Client: The target is a DUF971 domain-containing protein from a Planctomycetaceae bacterium.

Target sequence: MQSPSNIKVHKQQRVLELIWSPDDISQLPFQYVRQHCRCAVCVDEFTGKQLLDPLTIPADLDLVDVALAGNYAMKFRWSDGHDSGLFTWDHLRQISQNSDHK

Starting nanobody, numbered sequentially: QVQLQESGGGLVQAGGSLRLSCAASGTVSNIYYMGWYRQAPGKERELVAGIYSDGSIKYADSVKGRFTISRDNAKNTVYLQMNSLKPEDTAVYYCAVEIRDESSDYWYALYWGQGTQVTVSS

Folding the sequences together gives this model.
């Protein structure tokens, strides 16, 4: 699993920028990233059913803190108080590839 | 943009020492954290050591007492002194730099180096 070479958090645009290579750059709205959280509050760990209603996530959601979680993920803290999700590099790659379909 | 260049890797006998360096260049300001991570073949990247702008330091349990991290803020360079090396220390070692700049459009940025190979023979 390969991490992005660069990660940038854009506050005014509300965009998470992931630079996988010079020619492979993802720009993910905070709302979109938050809607894809897979923690136990957002997704049932046994059935895989989405518990989070994505329509409850506002477009003006802010990302207020980030941290590396060990060696393989980012942990995000959102302005709605949610901070229990880990976004692995593979998960971030997956949602980056699908962003144009939302 | 920030570029990171690791150096100091190589082949060494068990029990030996190496010193890694990582220099940050480009638009380097407000460096909050500099750290070393490693990745052995077939394994996930793991933290080795990190040093924060306030001088606080973290080490992985597996390297405590053997590795020492330091930084030279004038050169924007982080060092890892690796002593008493073991074959289990064999990996590609990566430098990471976190920049936090609340005055910028992007208040957080993370950069990774390209890596330097460390091989410890038994």
């Amino acid at each position: 699993m390969q991490s992005p070479s660069n990660i940038k958090v854009h506050k005014q645009q509300r965009v998470l920028e992931l630079i996988w290579s010079p020619d492979d750059i993802s720009q993910l709205p905070f709302q979109y990233v938050r809607q894809h959280c897979r923690c136990a509050v957002c997704v049932d760990e046994f059935t895989g059913k989405q518990l989070l209603d994505p329509l409850t996530i506002p477009a003006d959601l802010d990302l207020v803190d980030v941290a590396l979680a060990g060696n393989y993920a980012m942990k995000f803290r959102w302005s709605d108080g949610h901070d229990s999700g880990l976004f692995t590099w593979d998960h971030l790659r997956q949602i980056s590839q699908n962003s144009d379909h939302k | 943009q920030v570029q990171l260049q690791e150096s100091g890797g190589g082949l060494v006998q068990a029990g030996g020492s190496l010193r890694l360096s990582c220099a940050a260049s480009g638009t380097v300001s407000n460096i909050y954290y500099m750290g070393w991570y490693r990745q052995a073949p077939g394994k996930e990247r793991e933290l080795v050591a990190g040093i924060y702008s306030d001088g606080s330091i973290k080490y992985a349990d597996s390297v405590k007492g053997r590795f020492t991290i330091s930084r030279d803020n004038a050169k924007n360079t982080v060092y890892l002194q690796m002593n008493s090396l073991k074959p289990e220390d064999t990996a590609v070692y990566y430098c990471a730099v976190e920049i936090r700049d609340e005055s910028s459009d992007y208040w957080y940025a993370l950069y990774w180096g390209q890596g330097t190979q460390v091989t410890v023979s038994s």

Consultant: Every structure here, and every gain, loss or tie, is a computed estimate rather than a measurement.

Client: In the nanobody's CDR3, Trp107 lies against target Val9, Lys11 and Leu63 through Val66, while Ala109 grazes Ile7 and Lys8. Before I order tryptophan 107 to aspartate with alanine 109 to valine, does the pair hurt binding?

Consultant: Yes, predicted binding suffers badly, so both mutations are dropped. No reliable pose emerges. A small, charged aspartate probably cannot cover that largely nonpolar patch.

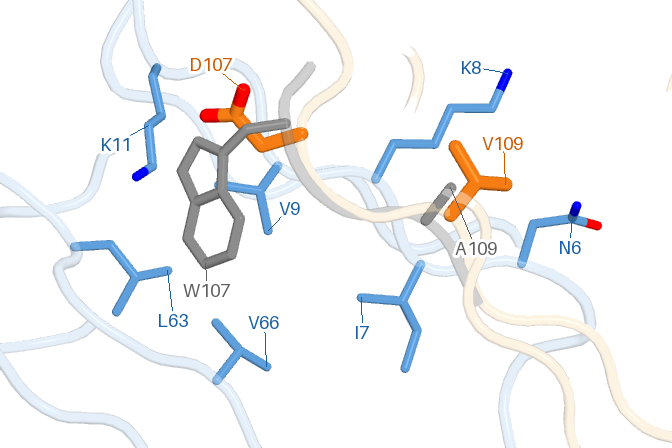
Tryptophan 107 to aspartate and alanine 109 to valine, with old side chains gray, new ones orange, and target residues including Ile7, Val9 and Val66 blue. These views use one predicted model apiece and draw its polar contacts as dashes; the text goes by what most predictions agree on, which may be fewer bonds.

Client: Asn30 in CDR1 and Lys58 in CDR2 make no lasting target contact. Is asparagine 30 to serine with lysine 58 to asparagine worth pursuing?

Consultant: Not for binding, which is predicted to stay about the same. Neither replacement engages the target, and the start remains the best design so far.

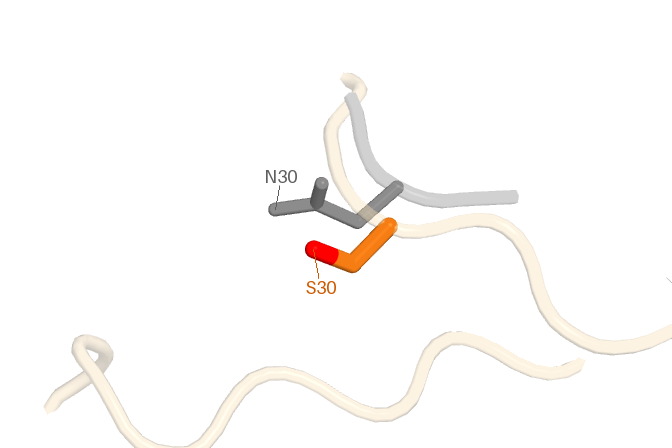
Asparagine 30 to serine, with no target residue near enough to draw.

Client: Glu102 in CDR3 hydrogen-bonds through backbone to target Lys11. What is the expected effect of glutamate 102 to lysine?

Consultant: Essentially none, so it isn't kept. That bond disappears, as does one from nanobody Asp105 to target His10, suggesting both are dispensable here.

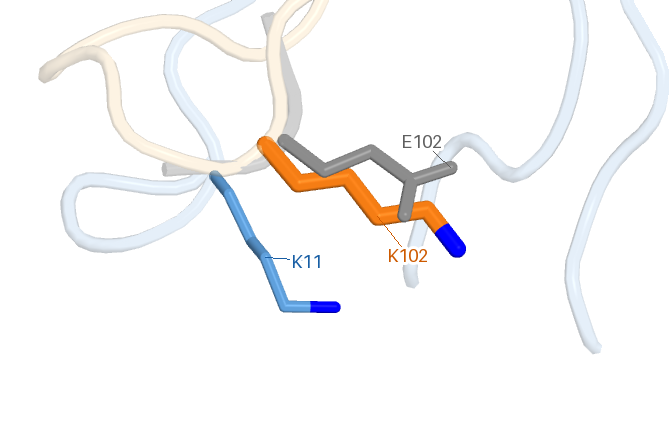
Glutamate 102 to lysine, beside target Lys11.

Client: Like Trp107, Tyr108 pairs with target Val9's backbone; it also touches Val9, Val66 and Met74. Would tryptophan 107 to glycine with tyrosine 108 to methionine leave binding unaffected?

Consultant: No, predicted binding drops steeply, with no dependable pose. Removing both rings likely strips away much of the hydrophobic contact.

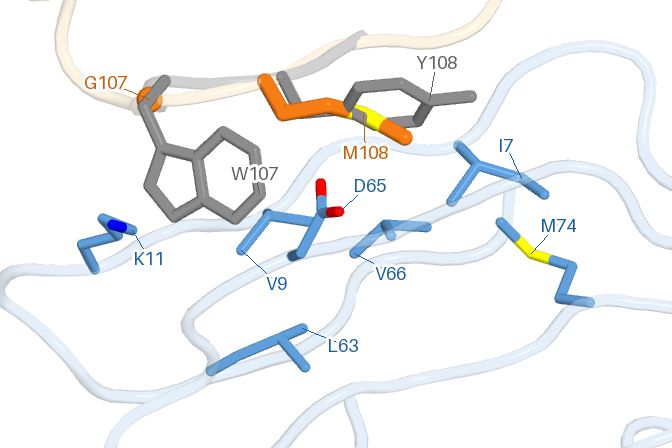
Tryptophan 107 to glycine and tyrosine 108 to methionine, near target Val9, Val66 and Met74.

Client: In CDR3, Arg100 forms a salt bridge with target Asp65 and bonds to Val66's backbone. Leu110 pairs with target Ile7's backbone and touches Ile7 and Leu68. Does arginine 100 to glutamate with leucine 110 to phenylalanine help or hurt?

Consultant: It hurts greatly in the prediction, leaving the placement uncertain. Glutamate may repel target Asp65, and phenylalanine may be too bulky.

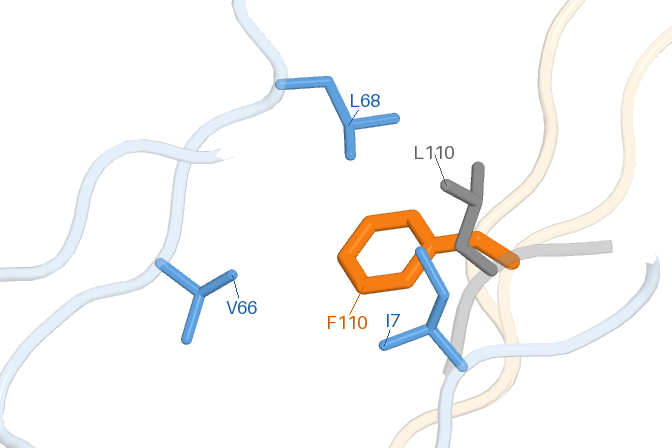
Leucine 110 to phenylalanine, near target Ile7, Val66 and Leu68.

Client: Glu98 in CDR3 only brushes target Leu68, while Tyr108 rests on Val9, Val66 and Met74. Before I order glutamate 98 to leucine with tyrosine 108 to lysine, will binding suffer?

Consultant: Yes, severely, by prediction, and no convincing complex forms. Lysine's charge probably suits those nonpolar neighbors poorly.

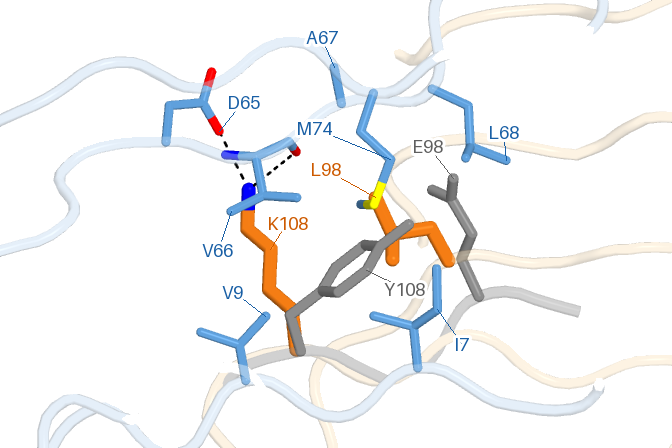
Glutamate 98 to leucine and tyrosine 108 to lysine, near target Val9, Val66 and Leu68.

Client: Tyr106 in CDR3 leans on target Lys8 and His10. Is tyrosine 106 to asparagine worth pursuing?

Consultant: Yes, it is predicted to bind better and becomes the best design so far. Asn106 hydrogen-bonds to target His10, while nanobody Asp105 leaves His10 to press on Lys11 and Gln12 and bond to Gln12's backbone. A compact polar group seems to suit this polar spot, although Trp107 loses its backbone bond to target Val9.

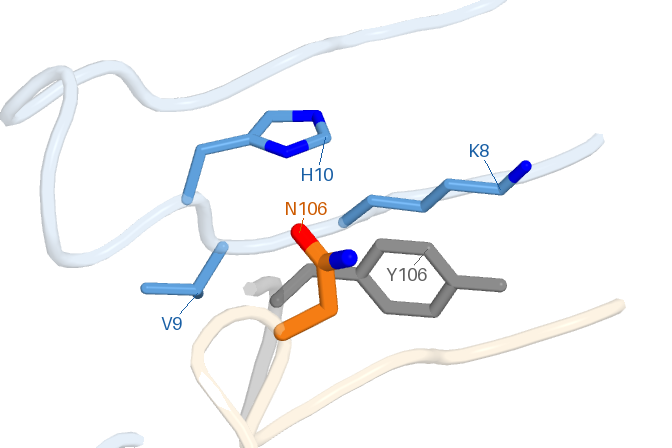
Tyrosine 106 to asparagine, beside target Lys8, Val9 and His10.

Client: With Asn106 bonded to target His10 and Tyr108 against Val9, Val66 and Met74, what should I expect from asparagine 106 to tyrosine plus tyrosine 108 to glutamine?

Consultant: Much weaker predicted binding, without a trustworthy pose. The start tolerated Tyr106, so suspicion falls mainly on polar glutamine in a hydrophobic site.

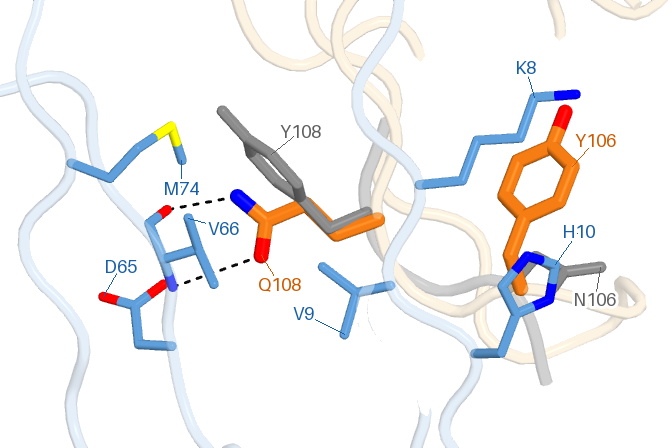
Asparagine 106 to tyrosine and tyrosine 108 to glutamine, near target His10, Val66 and Met74.

Client: Asn106 still meets target His10, and Leu110 meets Ile7 and Leu68. Would asparagine 106 to histidine with leucine 110 to aspartate leave binding unaffected?

Consultant: No, computed binding falls sharply and the pose is unresolved. Burying aspartate against those greasy residues is probably costly, though histidine may contribute.

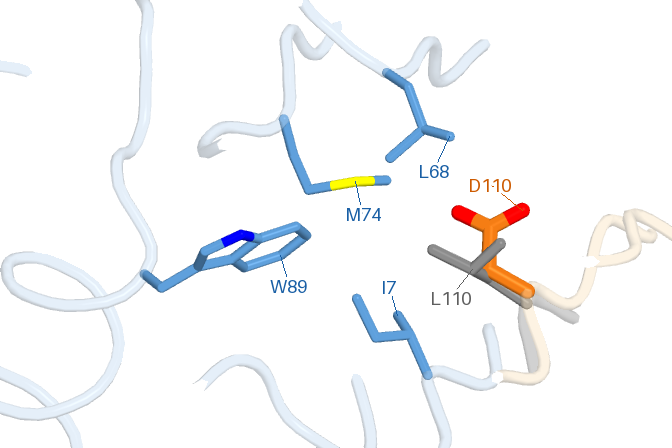
Leucine 110 to aspartate, overlaid on the earlier design's pose, near target Ile7, Leu68 and Trp89.

Client: Beyond Asn106's bond to target His10, Tyr111 in CDR3 lies on Asn6 and Lys8. Does asparagine 106 to threonine with tyrosine 111 to serine help or hurt?

Consultant: It helps in the prediction, and both mutations carry forward. Thr106 bonds to target His10 while packing against it and Lys8, and Ser111 bonds to Asn6. Nanobody Trp107 regains its backbone bond, though Arg45 loses a bond to target Ser3 and Asp105 its packing on Lys11. Small hydroxyl side chains plausibly fit this polar face, but the credit can't be divided.

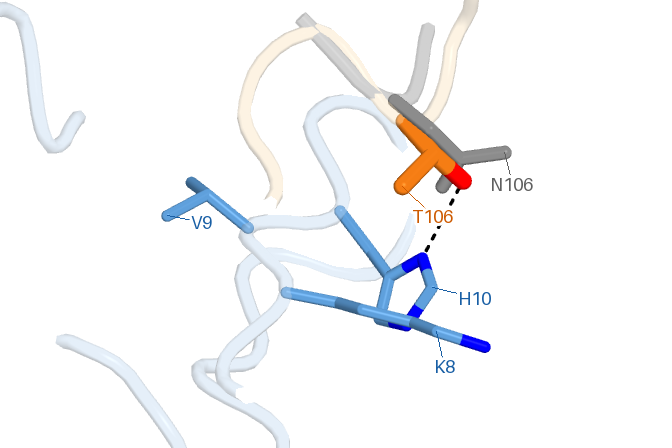
Asparagine 106 to threonine, beside target Lys8, Val9 and His10.

Client: Asn30 has no stable target contact, and Leu110 touches target Ile7 and Leu68. Before I order asparagine 30 to glycine with leucine 110 to valine, do they hurt binding?

Consultant: No, they are predicted to help, giving a new best design so far. Gly30 stays uninvolved and Val110 keeps leucine's contacts. Nanobody Trp107 gains packing on target Val66, while framework Arg45 and Trp112 engage Ser3, with Trp112 leaving Leu68. Valine favors extended strands, which may help the backbone pairing, but neither mutation is isolated.

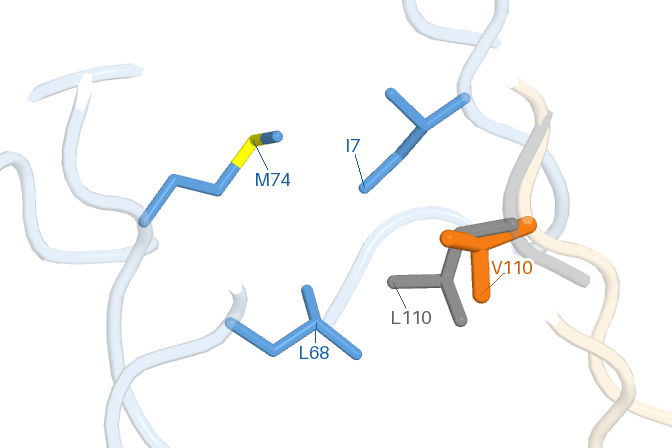
Leucine 110 to valine, near target Ile7, Leu68 and Met74.

Client: Arg100 holds target Asp65 and Val66, and Thr106 contacts Lys8 and His10. Is arginine 100 to tyrosine with threonine 106 to serine worth pursuing?

Consultant: No, it is predicted to bind far worse, with no credible pose. Serine keeps a hydroxyl, so losing the salt bridge seems the likelier cause.

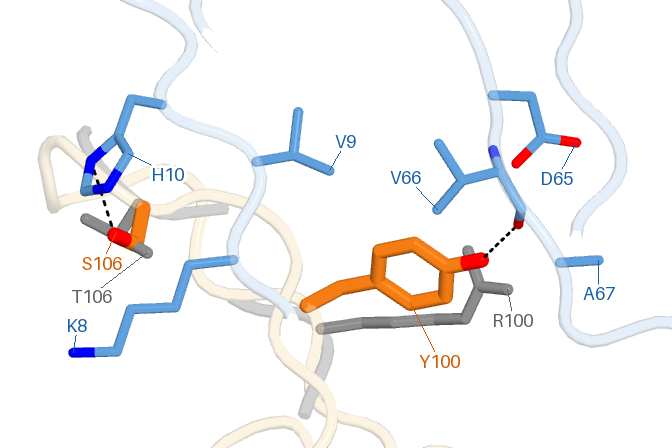
Arginine 100 to tyrosine and threonine 106 to serine, near target His10, Asp65 and Val66.

Client: Asp105 in CDR3 bonds to the backbones of target Lys11 and Gln12, and Tyr108 covers Val9 and Val66. What is the expected effect of aspartate 105 to asparagine with tyrosine 108 to leucine?

Consultant: It is expected to diminish binding greatly. Yet both replacements keep those contacts, Asn105 adds a bond to target Gln13, and only nanobody Trp112's touch on Ser3 goes. The contacts don't explain so large a drop.

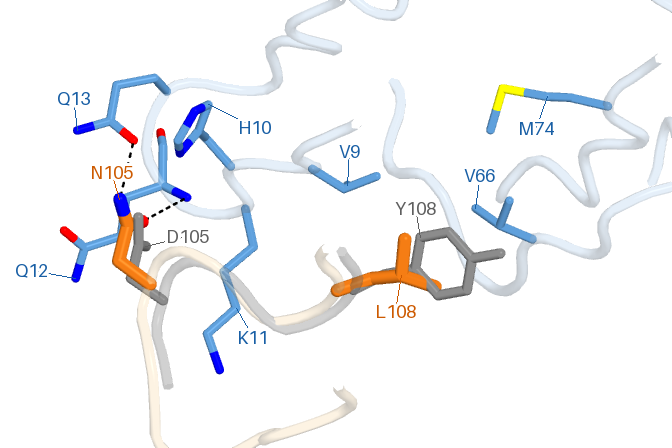
Aspartate 105 to asparagine and tyrosine 108 to leucine, near target Val9, Gln12, Gln13 and Val66.

Client: Asp105 reaches target Lys11 and Gln12, and Thr106 touches Lys8 and His10. Would aspartate 105 to glutamate with threonine 106 to alanine leave binding unaffected?

Consultant: No, modelled binding drops a long way. Glu105 trades target Gln12 for His10, Ala106 touches only Lys8, and nanobody Trp107 slips off Leu63. The longer acid and missing hydroxyl may unsettle this stretch of the loop.

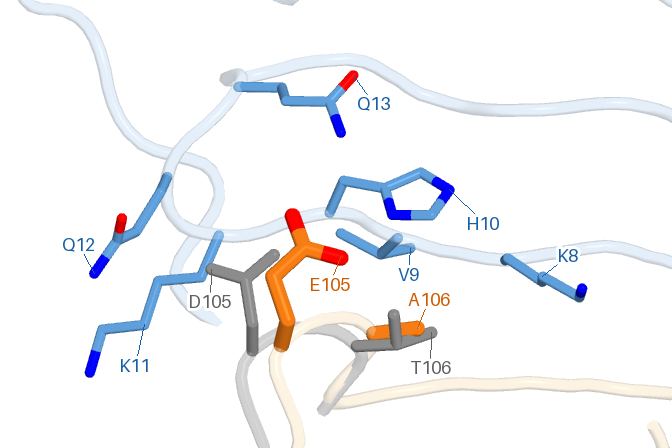
Aspartate 105 to glutamate and threonine 106 to alanine, near target Lys8, His10 and Gln12.

Client: Thr106 bonds to target His10, and Val110 sits against Ile7 and Leu68. Does threonine 106 to tyrosine with valine 110 to alanine help or hurt?

Consultant: It hurts heavily, by prediction. Tyr106 packs on target Lys8 and His10 without the hydrogen bond, and nanobody Asp105 lets go of Gln12. Ala110 seems too short to reach target Leu68. New contacts from nanobody Trp112 to Leu68 and Ser111 to Ser5 apparently don't compensate.

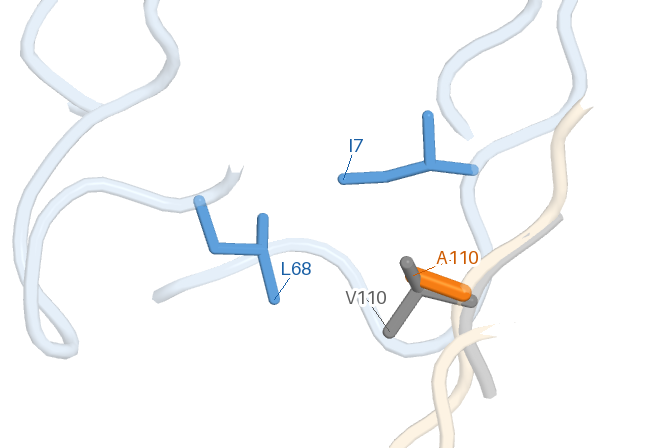
Valine 110 to alanine, beside target Ile7 and Leu68.

Client: Thr106 faces target Lys8 and His10, and Tyr108 faces Val9 and Val66. Before I order threonine 106 to isoleucine with tyrosine 108 to threonine, will binding suffer?

Consultant: Yes, the predicted loss is large, and no firm pose results. Isoleucine has no hydroxyl for target His10, and threonine probably covers too little of the valines.

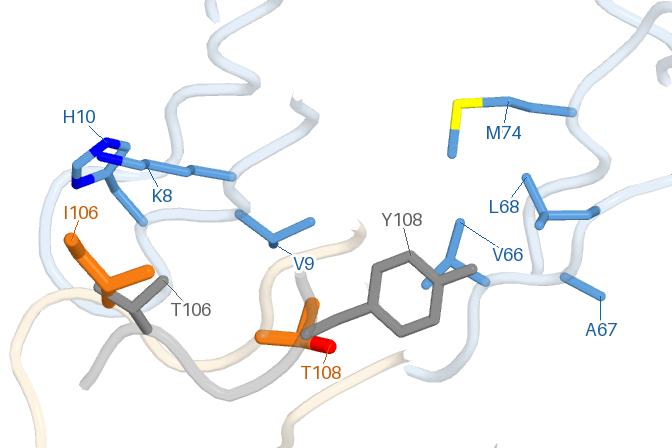
Threonine 106 to isoleucine and tyrosine 108 to threonine, near target Val9, His10 and Val66.

Client: Tyr108 rests on target Val9 and Val66, while Ala109 skims Ile7 and Lys8. Is tyrosine 108 to arginine with alanine 109 to phenylalanine worth pursuing?

Consultant: No, predicted binding is far worse, with no settled placement. Arginine brings charge to a nonpolar site, and phenylalanine may crowd the paired backbones.

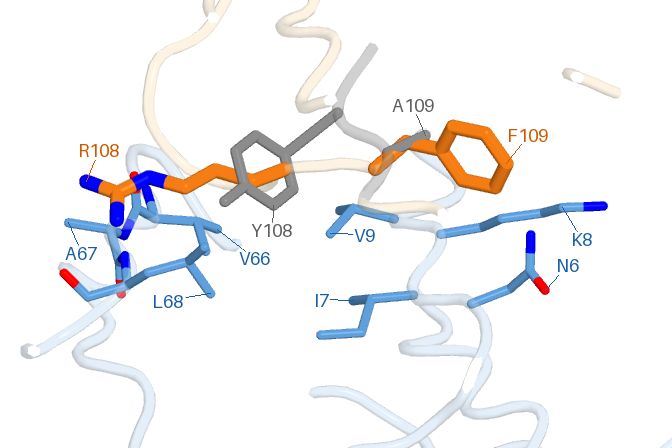
Tyrosine 108 to arginine and alanine 109 to phenylalanine, overlaid on the earlier design's pose, near target Ile7, Lys8 and Val66.

Client: Which design comes out on top?

Consultant: The one with asparagine 30 to glycine, tyrosine 106 to threonine, leucine 110 to valine and tyrosine 111 to serine. It is predicted to bind far better than the start, with a confidently modelled interface.

Final sequence: QVQLQESGGGLVQAGGSLRLSCAASGTVSGIYYMGWYRQAPGKERELVAGIYSDGSIKYADSVKGRFTISRDNAKNTVYLQMNSLKPEDTAVYYCAVEIRDESSDTWYAVSWGQGTQVTVSS

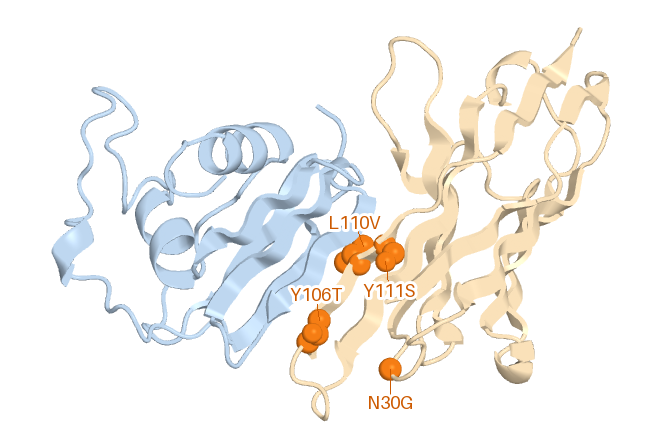
The whole final complex, target pale blue and nanobody pale orange, with side chains that differ from the start as orange spheres.

Client: What does this target want from a binder?

Consultant: The predictions favor an extended stretch, nanobody residues 105 to 112, pairing backbone to backbone with target Ser5, Ile7, Val9 and Lys11. On the hydrophobic side, they favor Trp107 and Tyr108 over target Val9 and Val66, a medium aliphatic residue at 110 against Ile7 and Leu68, and Trp112 near Trp89. On the polar side, they favor compact hydrogen bonders: Asp105 at target Gln12, Thr106 at His10 and Ser111 at Asn6. Arg100 supplies the positive charge for target Asp65.

They disfavor losing that arginine or either ring at 107 and 108, putting charge on the hydrophobic side, enlarging Ala109, and making position 110 tiny or bulky. Those warnings all come from paired mutations, so each position's share is an inference.